# Fitting a nanobody to a DUF4186 protein

This site on the DUF4186 domain-containing protein from Methanococcus maripaludis mixes oily helical side chains with lysines and acidic chain ends. A binder must cover the nonpolar surface without stranding charges away from water or a partner.

Target: MDISDYKKYKEIYKKLMKSEFRAKFQLNNQDKEYIKNKGINKIQNHAFEFLNTRIKPGFIKNDGKQTPMKGHPVFIAQHATATCCRGCIQKWHKFPKNKELTDEEVEYLVGLVMFWINIQMMD

Starting nanobody: EVQLVESGGGLVQPGRSLTLSCAASGFIASSNVMGWYRQAPGKQRELVAAIIVFSASYADSVKGRFTISRDNAKNSIYLQMNSLRPEDTALYYCAADNPKRGKEYWGQGTQVTVSS

Computed backbone of the complex, before any changes:
């Protein structure tokens, strides 16, 4: 993670934590054990897979429902960081909906998801 | 009472190495993003290196030369500085940051001077 990205993620994290809805999400002990057992690199690969398949497309039928509320630590992180749907991404991260995300935009969103996970794993 | 105490600064010749240490007390260092900042005269303070649970990050100007590390048993972090250059001359600060709780803690700084 580059130093400039750390500063950006910290700033948006502070804004997200002002939202009562976003601030409620947290990883439980089972989620943390899953991450430890799989390893952080595999979790990051899962995050890329989920965003590339469920979020990146320019047209998404039933936007707002493509990220489960549970079942994987990345899904929880996506809801906490407003990376769970294109409407949320447009509102919070200013990437327009109805346009395919660029690879750079996906990398940014995955980086933010992984930053949030890192903060949760601190305790 | 929260404290961060840096040590290991000094005057060294270009191309040599130094190790900075930062001991934390009053809080658990591994429950924070820990980092090293530096400030040269007339410049703004810049983040040099940071460490969190799974990763370390470095400014481009120090990549490959500096290494941040953590020793949880000693509640401390370190900065190994190799191949030092005159432009690394600065006051180096240890900092702790918990974005979840909005608290930042800072040390007093330790001076590093790289000169012939």
């Amino acid at each position: 993670m580059d130093i400039s990205d750390y500063k950006k993620y910290k700033e948006i994290y502070k804004k997200l934590m002002k939202s009562e809805f976003r601030a409620k999400f947290q990883l439980n002990n089972q989620d943390k054990e899953y991450i430890k057992n799989k390893g952080i690199n595999k979790i990051q690969n899962h995050a890329f897979e989920f965003l590339n398949t469920r979020i990146k497309p320019g047209f998404i039928k039933n936007d707002g429902k493509q990220t489960p509320m549970k079942g994987h630590p990345v899904f929880i992180a996506q809801h906490a960081t407003a990376t769970c749907c294109r409407g949320c991404i447009q509102k919070w991260h200013k990437f327009p909906k109805n346009k395919e995300l660029t690879d750079e935009e996906v990398e940014y969103l995955v980086g933010l998801v992984m930053f949030w996970i890192n903060i949760q794993m601190m305790d | 009472e929260v404290q961060l105490v840096e040590s290991g600064g000094g005057l060294v010749q270009p191309g040599r190495s130094l190790t900075l240490s930062c001991a934390a007390s009053g809080f658990i260092a591994s429950s924070n993003v820990m980092g090293w900042y530096r400030q040269a005269p007339g410049k703004q303070r810049e983040l040099v290196a940071a460490i969190i649970v799974f990763s370390a990050s470095y400014a481009d100007s120090v990549k490959g030369r500096f290494t941040i590390s953590r020793d949880n048993a000693k509640n401390s972090i370190y900065l190994q500085m190799n191949s030092l250059r005159p432009e690394d001359t600065a006051l180096y600060y240890c900092a702790a940051d918990n974005p979840k709780r909005g608290k930042e803690y800072w040390g007093q700084g330790t001076q590093v001077t790289v000169s012939s």

All structures and binding effects here are computed, and only experiments could confirm them. Numbering is sequential along each chain rather than by an antibody scheme. Replacements are always in the binder, whose binding loops are CDR1, CDR2 and CDR3.

## 1. N32D, I52R, F54Y, E104Y

Binder N32 grazes target M122, I52 meets target N118, F54 covers target I35, I40, N118 and M121, and E104 pairs with target K10. Predicted binding is greatly diminished in this mutant. It cannot be placed reliably, so the starting design stays.

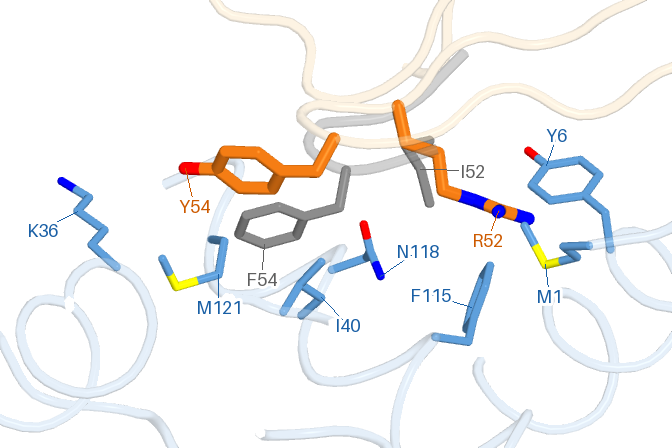
I52R and F54Y overlaid on the earlier pose near target I40 and N118, with old side chains gray, new ones orange and target residues blue. Dashes in these pictures mark polar contacts in a single prediction; the description keeps to bonds found in a majority of the models.

## 2. V33W, F54T, D97F, P99D

Consider replacing F54 along with V33, D97 and P99, which meet target Y6, K10 and the Y13/I119 pair, respectively. Predicted affinity falls far below the best design so far. No dependable structure emerges, though an aspartate may suit that largely nonpolar pair poorly.

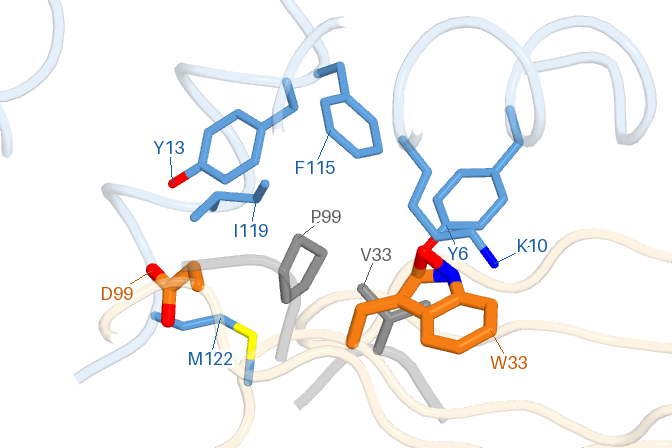
P99D and V33W near target Y6, Y13 and I119.

## 3. S30T, A50S, I52V, D97G

S30 and A50 skim target M122 and I3, I52 contacts target N118, and D97 forms a salt bridge with target K10. The prediction flags much looser binding. Placement is uncertain, but glycine cannot supply that bridge.

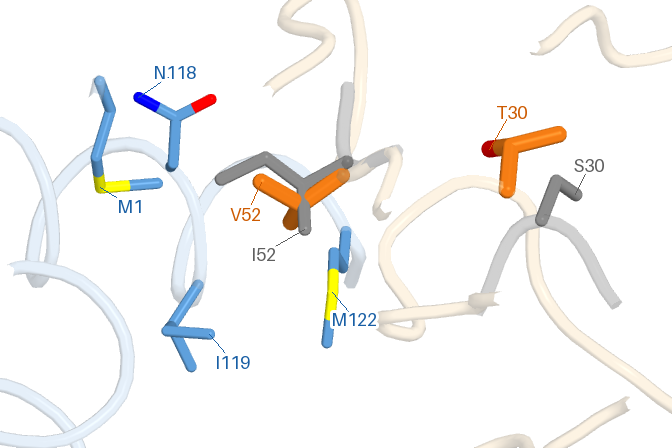
I52V and S30T overlaid on the earlier pose near target N118 and M122.

## 4. V53S, P99W

V53 in CDR2 rests against target M121 and M122, and P99 in CDR3 against target Y13 and I119. The change seems to hurt modelled binding badly. Without a trustworthy structure, lost nonpolar contact and crowding by tryptophan remain guesses.

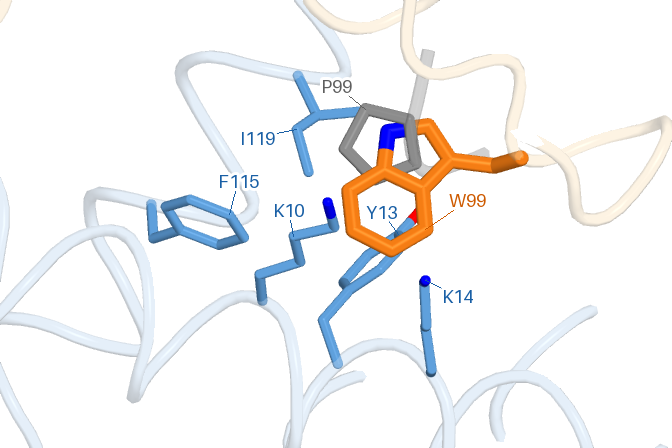
P99W near target Y13 and I119.

## 5. V53L, S55G, S57N, Y58F

Along from V53 in CDR2, S57 hydrogen-bonds to the backbone of target M1, which S55 and Y58 only brush. After these replacements, the binder is expected to bind more loosely. L53 trades target M122 for N118, N57 lacks the hydrogen bond, and F54 leaves target I35. Any of these losses could contribute.

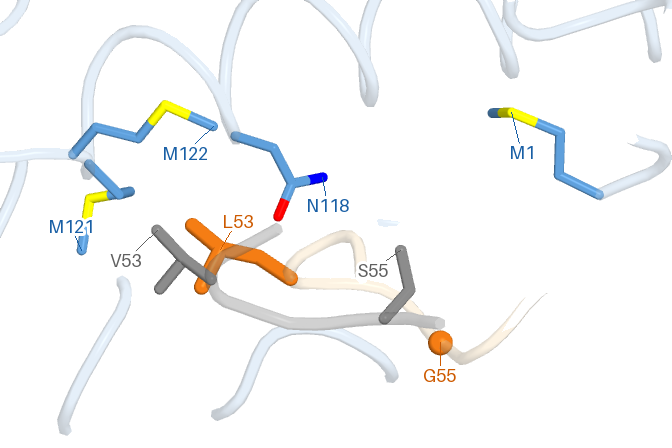
V53L and S55G near target N118, M121 and M122.

## 6. S30M, K100Y

S30 in CDR1 just reaches target M122, while K100 in CDR3 lies against target I119. Computed binding is sharply diminished. The mutant has no reliable placement to explain why.

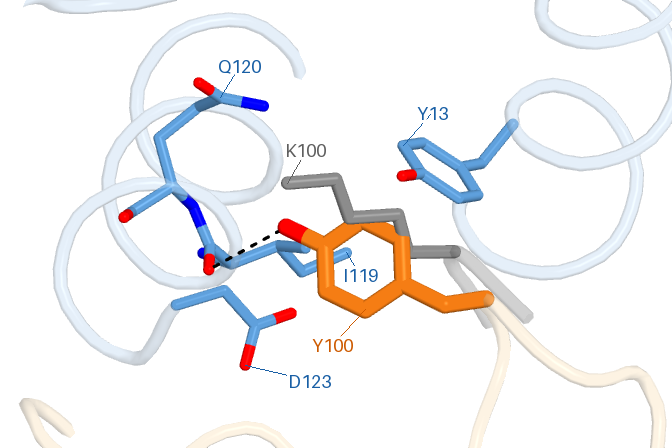
K100Y near target Y13 and I119.

## 7. N32I, S55L

Consider two marginal contacts: N32 with target M122, and S55 with target M1 and N118. Predicted affinity is lowered. L55 settles against target M1, but F54 loses target I35, suggesting that added bulk can disturb a neighbor.

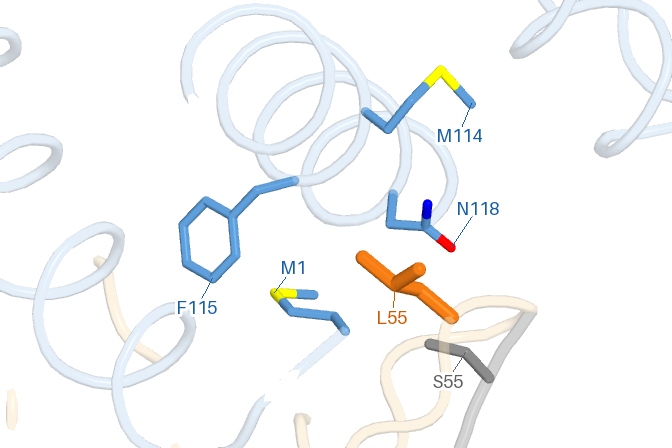
S55L near target M1 and N118.

## 8. I52L, F54L

Both CDR2 residues touch target N118, and F54 also bonds to it through the backbone. Modelled binding is about indistinguishable from the best design so far, which stays. L52 adds target F115, while L54 loses target I35 but keeps the bond. Gain and loss may cancel.

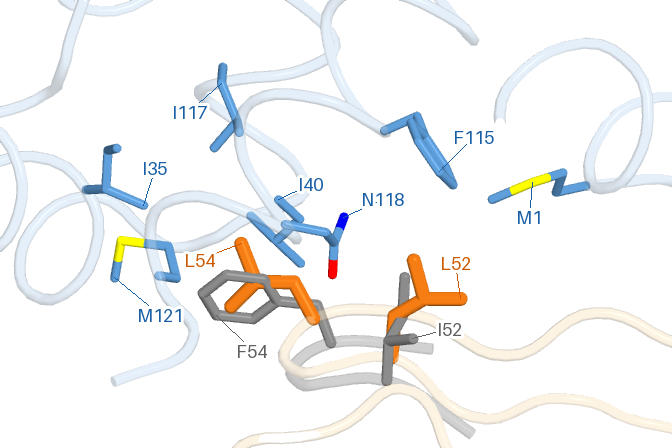
F54L and I52L near target I35, F115 and N118.

## 9. S31I, S57G, N98V, E104R

S31 and N98 graze target M122, S57 bonds to target M1, and E104 pairs with target K10. The change seems very damaging to predicted binding. The pose is unresolved, although arginine might repel the lysine that glutamate attracts.

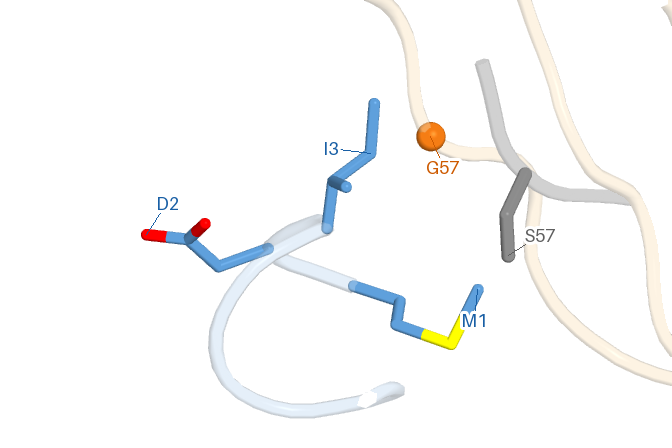
S57G near target M1, D2 and I3.

## 10. V53R, F54Y

These CDR2 neighbors share contact with target M121. After their replacement, the binder is predicted to bind far more loosely. No clear pose results, but arginine's charge may be unwelcome beside the target's methionines.

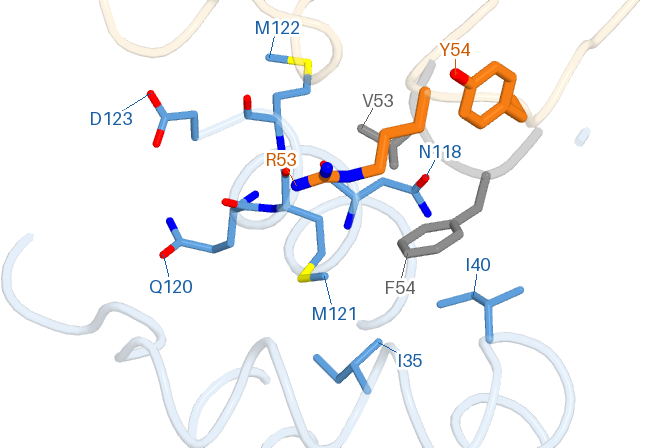
F54Y and V53R overlaid on the earlier pose near target I40, M121 and M122.

## 11. S30T, S55R

S30 lightly touches target M122, as S55 does target M1 and N118. Expected binding is greatly diminished, and the mutant cannot be positioned with confidence. Such faint original contacts do not explain the loss.

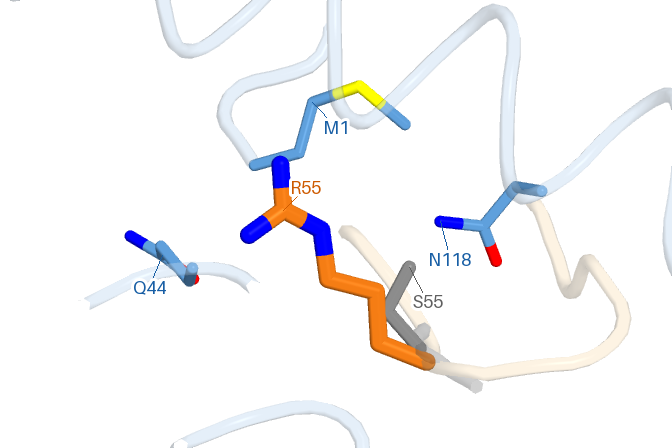
S55R overlaid on the earlier pose near target M1, Q44 and N118.

## 12. F54Y, D97E

Consider adding a hydroxyl to F54, beside target I35, I40, N118 and M121, and lengthening D97, the partner of target K10. Predicted affinity is greatly raised, and both replacements carry forward.

E97 keeps the salt bridge and also lies against target K10, while binder E104 loses its bridge. Y54 retains its partners except target I35. Elsewhere, S30 gains a backbone hydrogen bond with target D123, and A50 meets target Y6. Glutamate's extra reach may let the binder seat better, though neither replacement is tested alone.

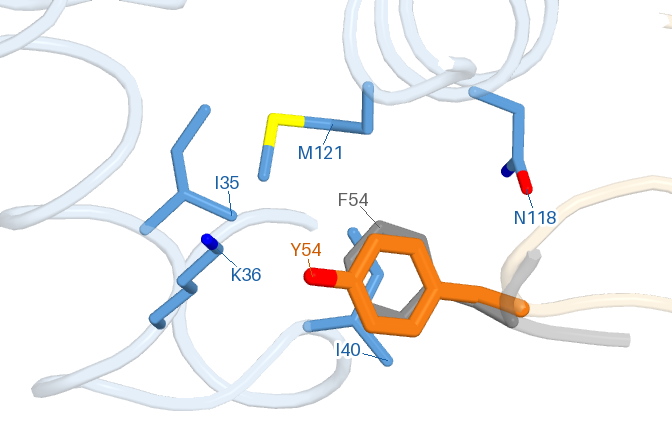
F54Y near target I40, N118 and M121.

## 13. N32F, S57A

N32 skims target M122, and S57 now rests against target M1 and I3 without its earlier hydrogen bond. The prediction flags tighter binding, making this the best design so far. F32 remains peripheral, A57 contacts target M1 and Y6, and S31 bonds to the backbone of target D123. Alanine may suit a nonpolar spot where serine's hydroxyl has no target partner, but F32 could act indirectly.

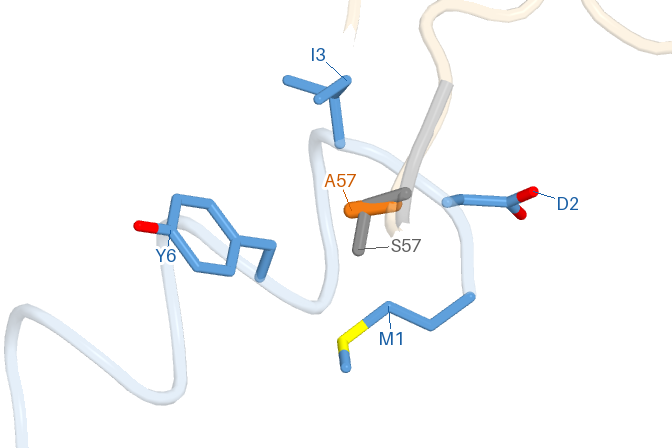
S57A near target M1, I3 and Y6.

## 14. S30K, A50L, I52R, A59D

S30 bonds to target D123, A50 meets target Y6, I52 now nestles among target F115, N118, I119 and M122, and A59 brushes target I3. The change seems to hurt computed binding severely. K30 lets go of the target, R52 keeps only N118 of those partners while turning toward target M1 and Y6, and V53 loses its backbone bond to target N118. Long, charged side chains probably fit poorly here.

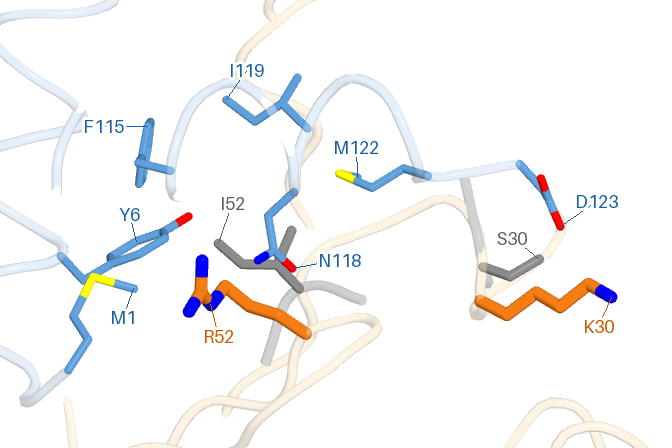
I52R and S30K near target Y6, N118 and D123.

## 15. S31I, A50L, E97W, N98Y

S31, A50 and E97 engage target D123, Y6 and K10, respectively, while N98 grazes target M122. After these replacements, much looser binding is expected. W97 spreads over target Y6, K10, Y13 and F115, but its salt bridge is gone, and S30 and S31 both release target D123. The added surface apparently cannot repay these losses, even with E104 bridging to target K10 again.

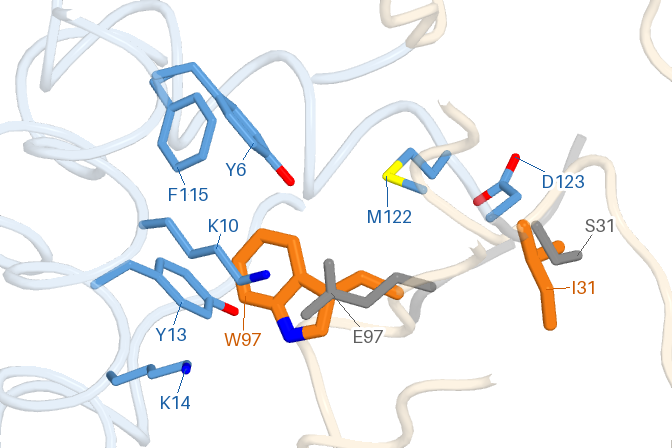
E97W and S31I near target K10, Y13 and D123.

## 16. V33I, I52L, P99L, K100R

V33 touches target Y6, while I52, P99 and K100 all border target I119. Predicted binding is enhanced, and all four replacements are kept.

I33 adds target I119 and M122, L52 exchanges target I119 for Y6, and L99 lies along target K10, Y13 and F115. R100 stays against target I119, and E97 gains a salt bridge to target K14. Modest reshaping probably fills the nonpolar surface better, although no single replacement can claim the credit.

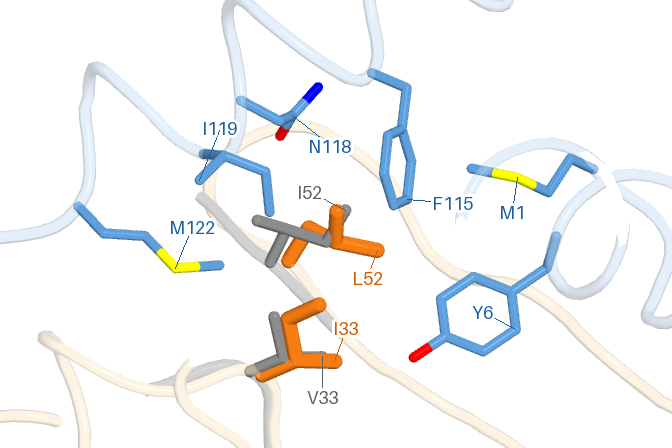
I52L and V33I near target Y6, F115, I119 and M122.

## 17. F32L, A50E

Consider F32, at the fringe of target M122, and A50, against target Y6. Relative to the best design so far, modelled affinity is lowered. E50 gains a hydrogen bond to target Y6 and a salt bridge to K10, yet I33 and L52 lose that tyrosine and S31 loses its bond to target D123. New polar bonds may not repay disrupted packing and the cost of stripping water from a charge.

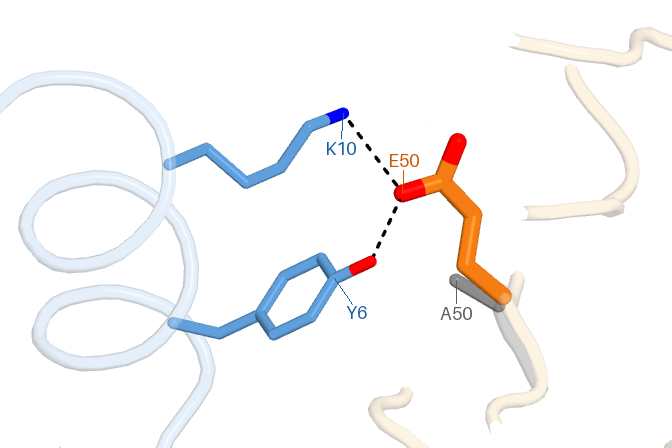
A50E near target Y6 and K10.

## 18. V53T, Y54V

Both residues cover target M121 and use their backbones to bond to target N118. The prediction flags looser binding. T53 still bonds to target N118 but leaves M122, V54 retains only target I40, and CDR1 loses its hydrogen bonds to target D123, which now pairs with binder R100. Valine may be too short to span this patch.

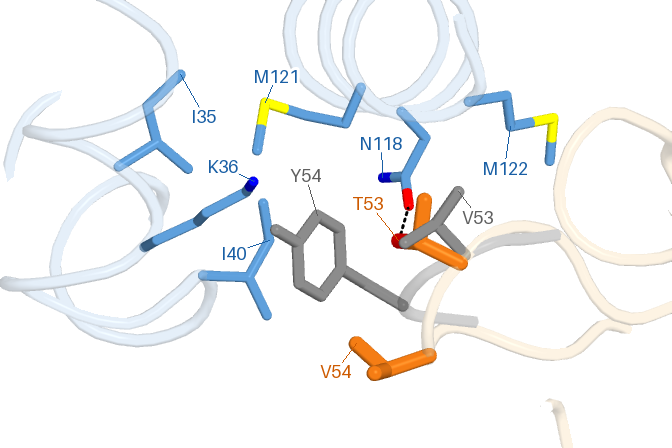
Y54V and V53T near target I40, N118 and M121.

## 19. S31R, I33N, Y54D, A56Y

S31 and A56 bond to the backbones of target D123 and M1. I33 covers target Y6, I119 and M122, and Y54 covers target I40, N118 and M121. The change seems to hurt predicted binding greatly. N33 keeps only target M122 and D54 only target I40, while Y56 preserves the backbone bond. Target D123 swaps CDR1 hydrogen bonds for salt bridges with binder R100 and R101, which probably cannot offset the lost nonpolar contact.

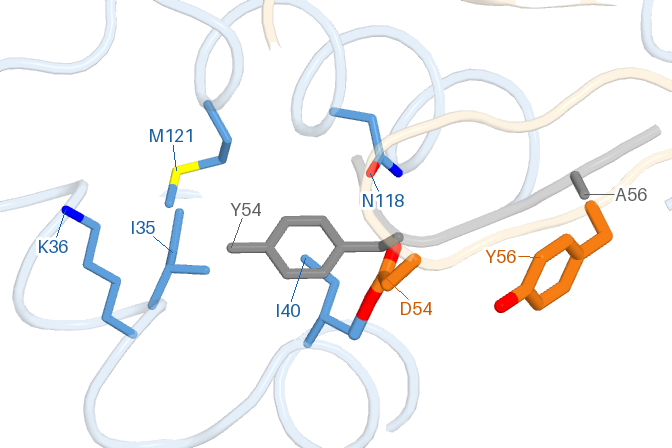
Y54D and A56Y near target I40, N118 and M121.

## What this target wants

The best design overall is mutant 16, predicted to bind far better than the start. It carries N32F, V33I, I52L, F54Y, S57A, D97E, P99L and K100R.

Final nanobody: EVQLVESGGGLVQPGRSLTLSCAASGFIASSFIMGWYRQAPGKQRELVAAILVYSAAYADSVKGRFTISRDNAKNSIYLQMNSLRPEDTALYYCAAENLRRGKEYWGQGTQVTVSS

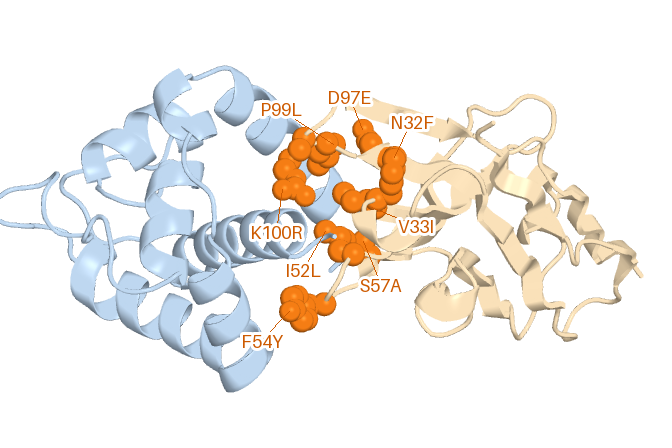
The final complex, with the target pale blue, the binder pale orange and side chains that differ from the start as orange spheres.

The predictions favor medium-sized aliphatic residues at binder positions 33, 52 and 99, together covering target Y6, Y13, F115, I119 and M122. Beside target N118 and M121, they favor valine at 53 and a sizeable, mostly nonpolar residue at 54, where tyrosine appears in both stronger and weaker mutants and leucine seems tolerated.

Around this core, they favor glutamate at 97 for target K10 and K14, serines at 30 and 31 for target D123, and small alanines at 50 and 57. The backbones at 56 and 58 hold the target's N-terminus.

They disfavor mutants that put charged or polar groups into the nonpolar core or give up the CDR1 hydrogen bonds, even when new salt bridges appear. Because every mutant combines replacements, each single-position preference remains an inference.